The binder covers a largely aromatic patch on a bacterial DUF1905 domain-containing protein, where strands supply much of the hydrophobic surface and flexible-looking loops and a few lysines form the rim. The structures and binding outcomes here are all predictions, with no measured affinities behind them.

Target sequence: MIDLNYEFEAELWPYYFQTAVEGPAPATPWVFLTMPAEASDEIRFFKKTRTGFGSVKLTITIGATTWKTSGFPSKEHNAFIIPVKKDVRKAEGITLGDRVAVQVHVALDPF

Starting binder, a 63-residue minibinder: DNEPYVFAMLAFVLNQLLYVYYPDDEEEFKKKLKKVFKKMKKQFPNASDEEIKDVIELAKDQL

Backbone model:
């Protein structure tokens, strides 16, 4: 078991979905933050087995809220991007454009 | 082209759920989710089953 821990600040940014061909589009965008490239490189270095597109399970803390989610690889950012769910944003009173202090814990299985 | 794969998967799942059906029936909703999972495997063959499940759960949180 390899345990990695990171602390950083990140800005919340939006992804606006393309409108569906037919039917209603979601009214609000998804919200993400970007993990630092150096931390992302370290996670990729210690990950022994790549599954699928190479996402990684994370435990993430913002303010008083801790939850589990996935970091998704982003070629554009050369880093993992992390979704910040609506109920977390409501609980912490944060919104798009806010810079937030983030703690990330990654437990990597050596096999 | 530079868009992370997760966005394409989320858009696909939301389109499937919003476009096709808004069930009052939990059993019908479960059947719809099984069809969406199968469609996701065909549309995104490089994604792991766990990645597909994670993306479906993220999309449901937006509904």

At the start, the binder's first helix lays Phe7 against target Trp13, Tyr15, Phe32 and Ile81. Its third helix reaches target Trp30, Phe72, Pro83 and Lys57, and both helices meet the target's loop residue Phe53. Every mutation below is in the binder.

The first trial changes Glu3 to Tyr and Met9 to Val. Glu3, in the opening loop, has no lasting contact, while Met9 rests on target Phe53. The pair is predicted to bind better and is carried forward. Tyr3 lies against target Phe53, Gly54 and Pro73, and Val9 keeps the Phe53 contact. The ring probably covers nonpolar surface that glutamate left open, though either mutation could contribute.

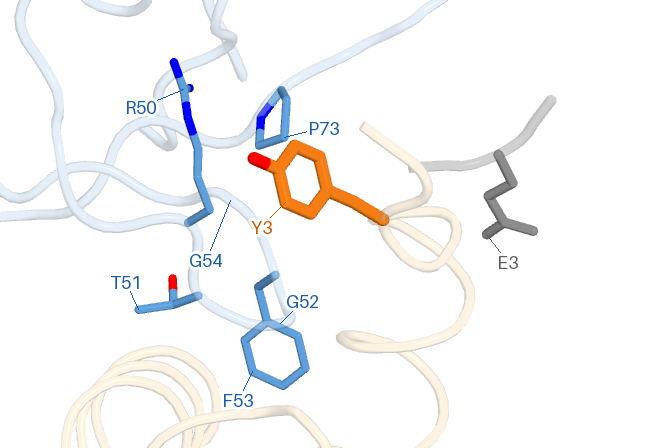
Glu3 to Tyr near target Phe53, Gly54 and Pro73, with the old binder overlaid on the new pose, the old side chain gray, the new one orange and target residues blue. Only one of the repeated predictions is pictured each time, with dashes for its possible hydrogen bonds; the text counts only contacts that most of the models share.

Next come Tyr5 to Trp and Gln62 to Phe. Tyr5 grazes target Tyr15 and Glu76; Gln62, on the third helix, touches target Trp30 and hydrogen-bonds to the Pro29 backbone. The modelled interaction gets much weaker. Trp5 only brushes target Gly52, while Phe62 meets Phe17, Pro26, Pro29 and Trp30 without the hydrogen bond. Binder Ile52 loses target Phe53, so the added bulk may shift the fit.

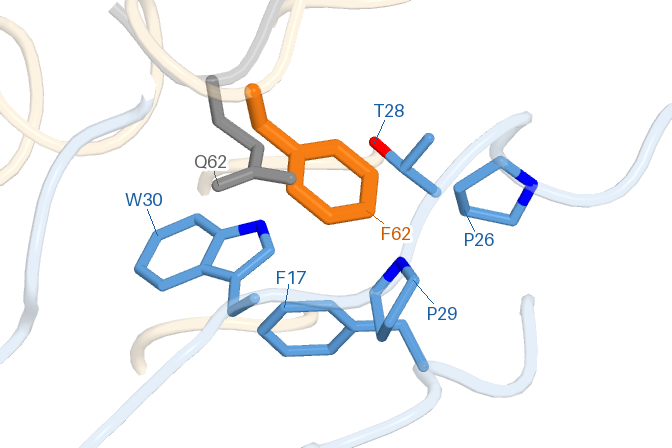
Gln62 to Phe beside target Phe17, Pro26, Pro29 and Trp30.

Phe7 to Tyr alters the ring in the target's aromatic cluster, and Met40 to Leu alters a second-helix residue that skims target Phe53. Together they are predicted to be deleterious. Tyr7 keeps the same neighbours, and Leu40 makes no steady contact. A hydroxyl may be costly to bury in that cluster, but its effect is not isolated.

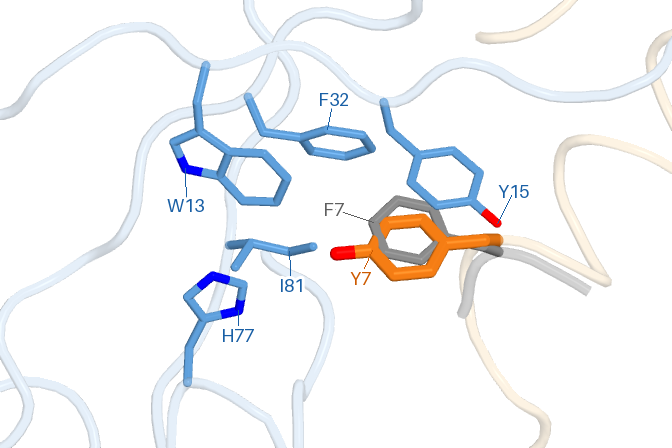
Phe7 to Tyr among target Trp13, Tyr15, Phe32 and Ile81.

The fourth trial combines Tyr22 to Phe, Asn46 to Asp and Gln62 to Asn. Tyr22 is off the interface, Asn46 bonds backbone to backbone with target Gly52, and Gln62 meets target Pro29 and Trp30. The set is predicted to be neutral and is not kept. Asp46 retains the backbone bond, which needs no particular side chain, and the shorter Asn62 holds Trp30 but loses Pro29.

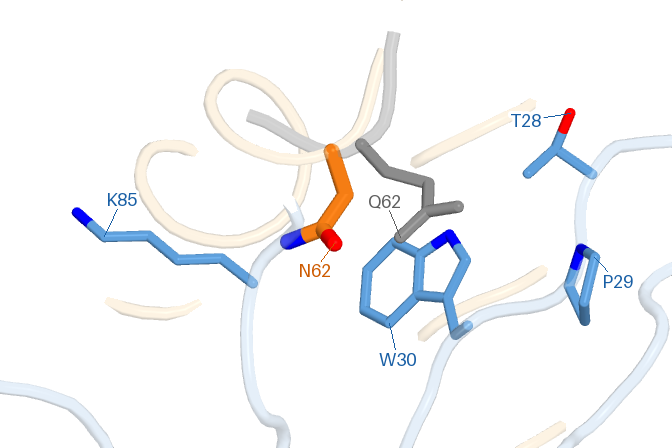
Gln62 to Asn near target Pro29 and Trp30.

Tyr22 to Phe and Gln62 to Asn return with Ala11 to Gly, at a first-helix position touching target Phe17. This version scores above the best design so far and replaces it. Gly11 hardly reaches Phe17, but binder Val6, Leu10 and Asp61 gain target Ile81, Phe72 and Lys85, respectively. Removing a methyl may let the helix settle closer, although the previous trial also differed by carrying Asp46.

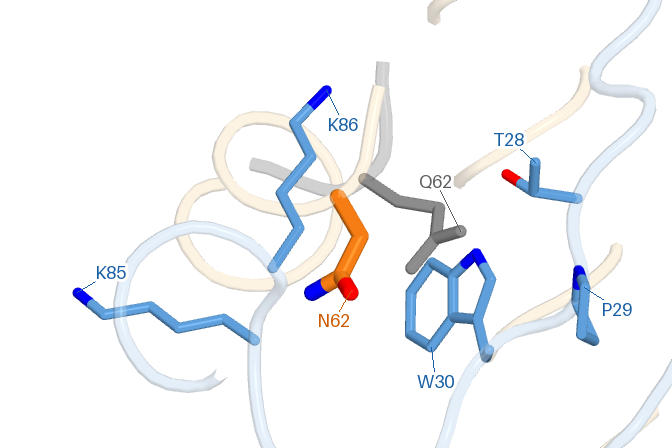
Gln62 to Asn with target Pro29, Trp30, Lys85 and Lys86.

Phe7 to Trp is paired with Glu51 to Lys. Phe7 sits in the aromatic cluster, now including target Phe17, and Glu51 on the third helix hydrogen-bonds to target Ser55 and the Phe53 backbone. The design is predicted to bind far worse. Its placement is too uncertain to read contacts from. Tryptophan may overfill the cluster, and lysine cannot accept hydrogen bonds as glutamate does.

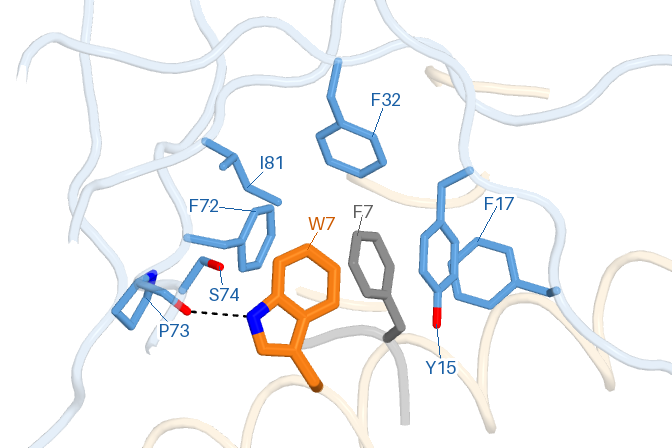
Phe7 to Trp with target Tyr15, Phe17, Phe32 and Ile81.

The seventh trial makes Tyr3 to Ser and Phe44 to Ile. Both loop rings touch target Phe53, and Tyr3 also reaches Arg50, Gly54 and Pro73. The changes are predicted to be very harmful. Ser3 lies by target Ser74 and Lys75 instead, Ile44 only grazes Phe53, and binder Pro4 loses it too. Stripping the cover from Phe53 is the likely cost.

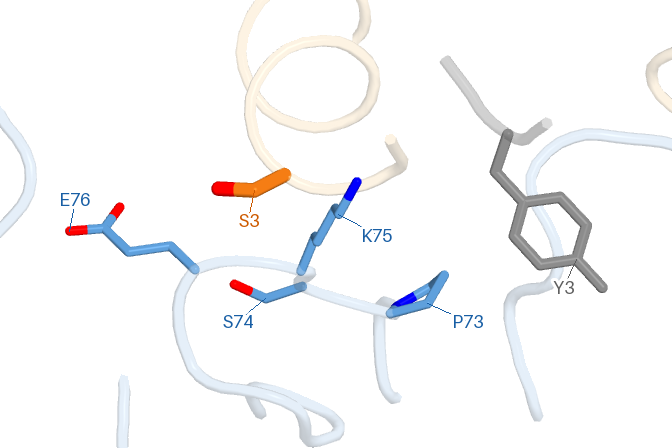
Tyr3 to Ser near target Pro73, Ser74 and Lys75, with the old binder overlaid on the new pose.

On the third helix, Leu58 to Phe accompanies Asn62 to Lys. Both old residues touch target Trp30, and Leu58 also meets Phe72 and Pro83. The result scores far below the best design so far. Lys62 adds hydrogen bonds to target Thr28 and Pro29, but Phe58 and binder Leu10 both lose target Phe72. The larger ring may prop the surfaces apart.

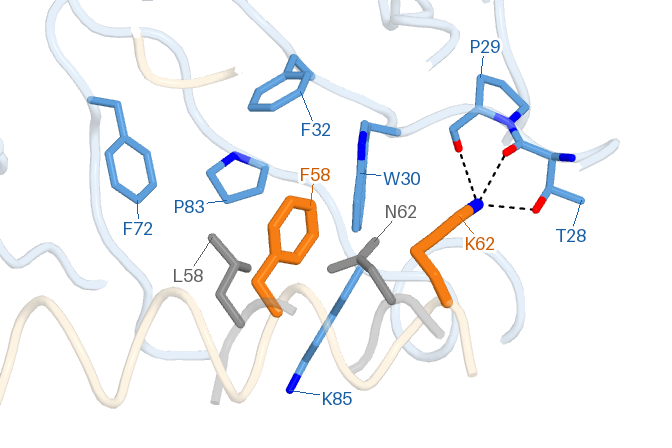
Leu58 to Phe and Asn62 to Lys near target Thr28, Pro29, Trp30, Phe72 and Pro83.

Glu51 to Asn changes the residue bonded to the target's Phe53 loop, while Ala59 to Met changes one resting on target Trp30. Predicted binding is much worse. Asn51 still touches Phe53 but loses its hydrogen bonds, and Met59 stays on Trp30. Asparagine probably lacks the reach and charge the loop favors, though crowding by methionine is also possible.

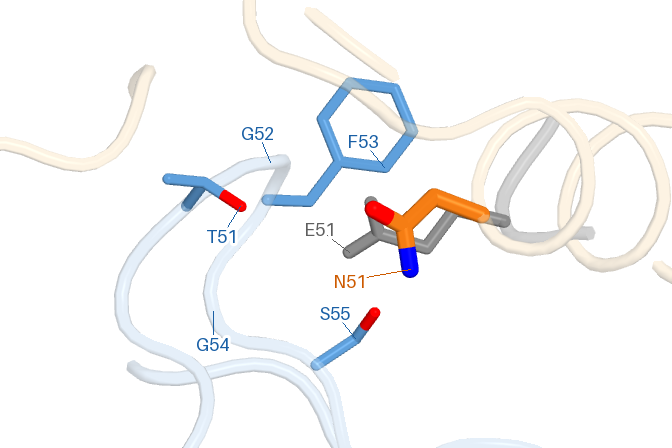
Glu51 to Asn beside target Gly52, Phe53 and Ser55.

In the tenth trial, Phe44 to Tyr goes with Leu58 to Ile. Phe44 touches target Phe53, and Leu58 touches target Trp30, Phe72 and Pro83. The modelled interaction gets stronger, and both mutations are kept. Tyr44 preserves the aromatic contact, while Ile58 retains its neighbours and adds target Ser70. Different branching at the same size may fit better, but the credit cannot be divided.

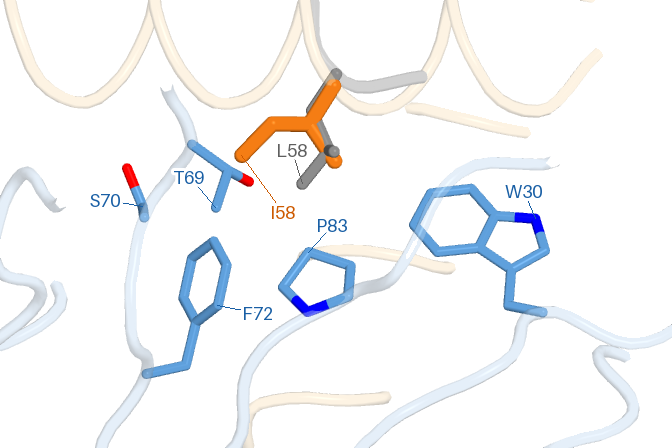
Leu58 to Ile among target Trp30, Ser70, Phe72 and Pro83.

Leu10 to Phe is tried with Asn46 to Asp. Leu10, on the first helix, lies among target Phe17, Trp30, Phe32 and Phe72; Asn46 skims target Thr51 and Gly52. The pair is predicted to be harmless, without a gain, and is dropped. Phe10 keeps those aromatic neighbours and Asp46 bonds through its backbone to Gly52, but binder Val6 and Ile58 lose contacts, perhaps offsetting any benefit.

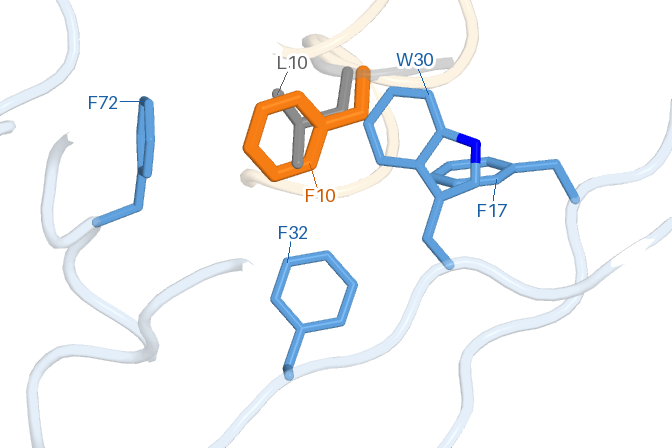
Leu10 to Phe among target Phe17, Trp30, Phe32 and Phe72.

The twelfth trial brings Leu10 to Tyr in the same pocket, Glu50 to Asp at a salt bridge with target Lys57, and Asn62 to Ile beside target Trp30. It is predicted to be strongly deleterious. Tyr10 keeps its neighbours, Asp50 keeps the bridge but loses close packing, and Ile62 adds target Pro26. Since phenylalanine is tolerated at position 10, a buried hydroxyl is one suspect among these changes.

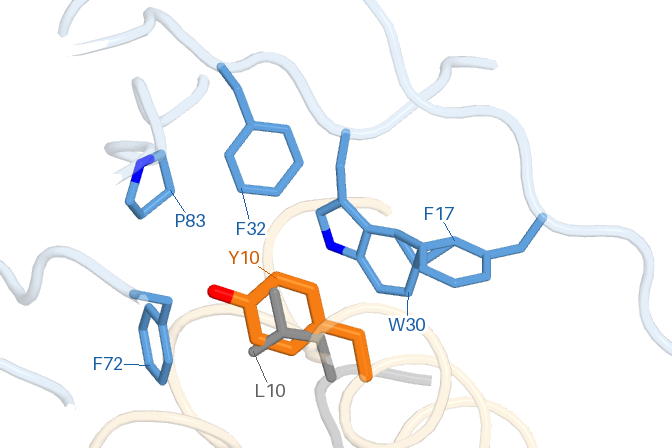
Leu10 to Tyr with target Phe17, Trp30, Phe32 and Phe72.

Leu10 to Phe comes back alongside Lys34 to Arg, on the second helix and clear of the target. The design scores level with the best design so far, which stands. Phe10 again takes over leucine's contacts, and Arg34 stays out of the interface, so little seems to be gained.

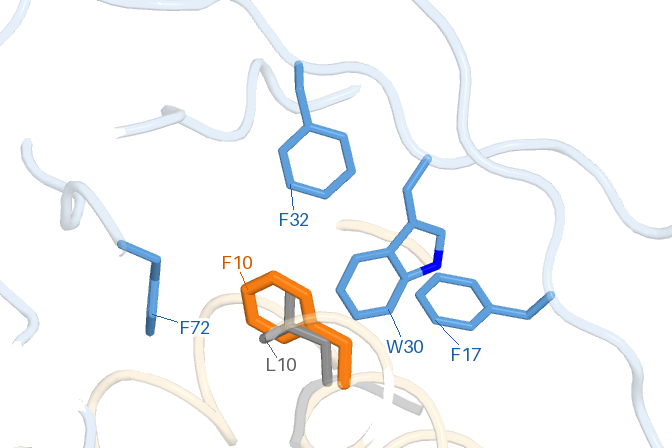
Leu10 to Phe facing target Phe17, Trp30, Phe32 and Phe72.

Pro4 to Lys and Asp54 to Glu follow. Pro4 rests on target Phe53, and Asp54, on the third helix, lies against target Lys57. The modelled interaction weakens sharply. Glu54 gains a salt bridge to Lys57 and a hydrogen bond to target Ser70, but Lys4 makes no lasting contact, and binder Tyr3 and Glu51 lose target Gly54 and Ser55, respectively. Proline's rigidity may have held the opening loop in place.

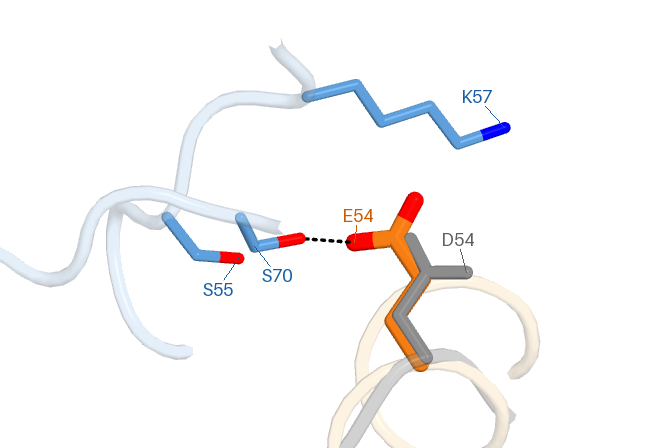
Asp54 to Glu near target Ser55, Lys57 and Ser70.

Leu10 to Phe, in its aromatic pocket, is then combined with Val36 to Thr, at a second-helix position with no steady target contact. The effect is predicted to be neutral, and neither is adopted. Thr36 remains off the interface, and Phe10 meets the same rings, suggesting that the pocket accepts either hydrophobic residue.

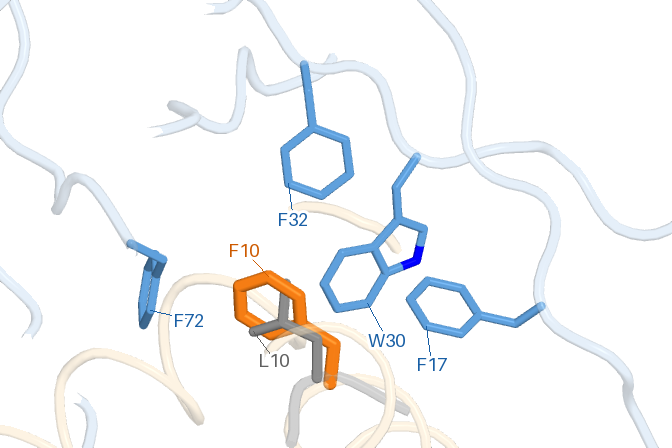
Leu10 to Phe surrounded by target Phe17, Trp30, Phe32 and Phe72.

The sixteenth trial makes Leu10 to Met in that pocket, Asn46 to Leu near target Gly52, and Asp61 to Asn at a salt bridge with target Lys85. The design is predicted to bind worse and is set aside. Met10 keeps its neighbours and Leu46 makes the backbone bond to Gly52, but Asn61 touches Lys85 without the bridge. Losing that charge pair is a plausible cause, though not an isolated one.

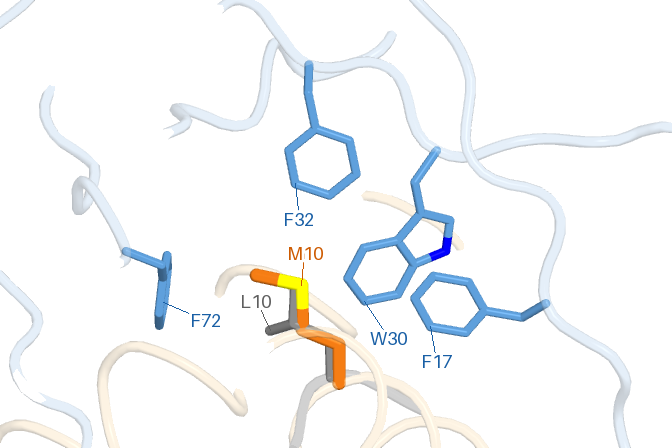
Leu10 to Met among target Phe17, Trp30, Phe32 and Phe72.

The best design overall comes from the tenth trial and carries Tyr3, Val9, Gly11, Phe22, Tyr44, Ile58 and Asn62. It is predicted to bind far better than the start, with a confidently modelled interface.

Final binder: DNYPYVFAVLGFVLNQLLYVYFPDDEEEFKKKLKKVFKKMKKQYPNASDEEIKDVIEIAKDNL

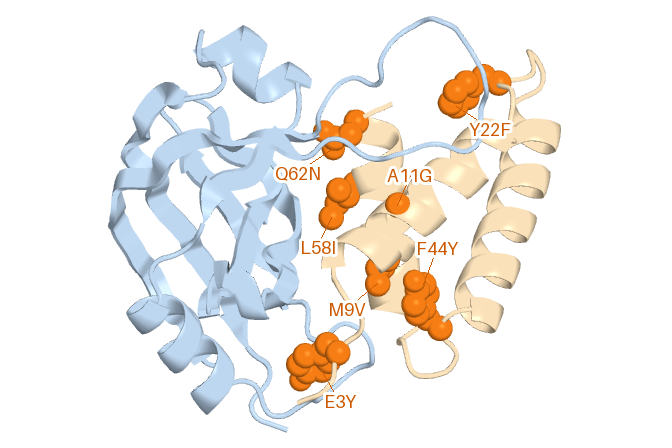
The whole final complex, with the target pale blue, the binder pale orange and side chains that differ from the start as orange spheres.

The predictions favor a binder that fills the target's aromatic surface with closely sized hydrophobic side chains: Phe at position 7, Leu or Phe at 10, and Ile at 58, with a small residue at 11. They favor enclosing target Phe53 with rings at binder positions 3 and 44, backed by Pro4 and Val9. At the rim, they favor Glu51 for hydrogen bonds to the Phe53 loop, Glu50 and Asp61 opposite target Lys57 and Lys85, and a modest polar residue at 62.

Although the mutations were tested in groups, the predictions argue against hydroxyls at binder positions 7 and 10, bigger side chains at 7, 58 and 62, uncovering target Phe53, and giving up the acid at 51 or 61. New hydrogen bonds or salt bridges do not rescue the modelled designs that lose packing elsewhere.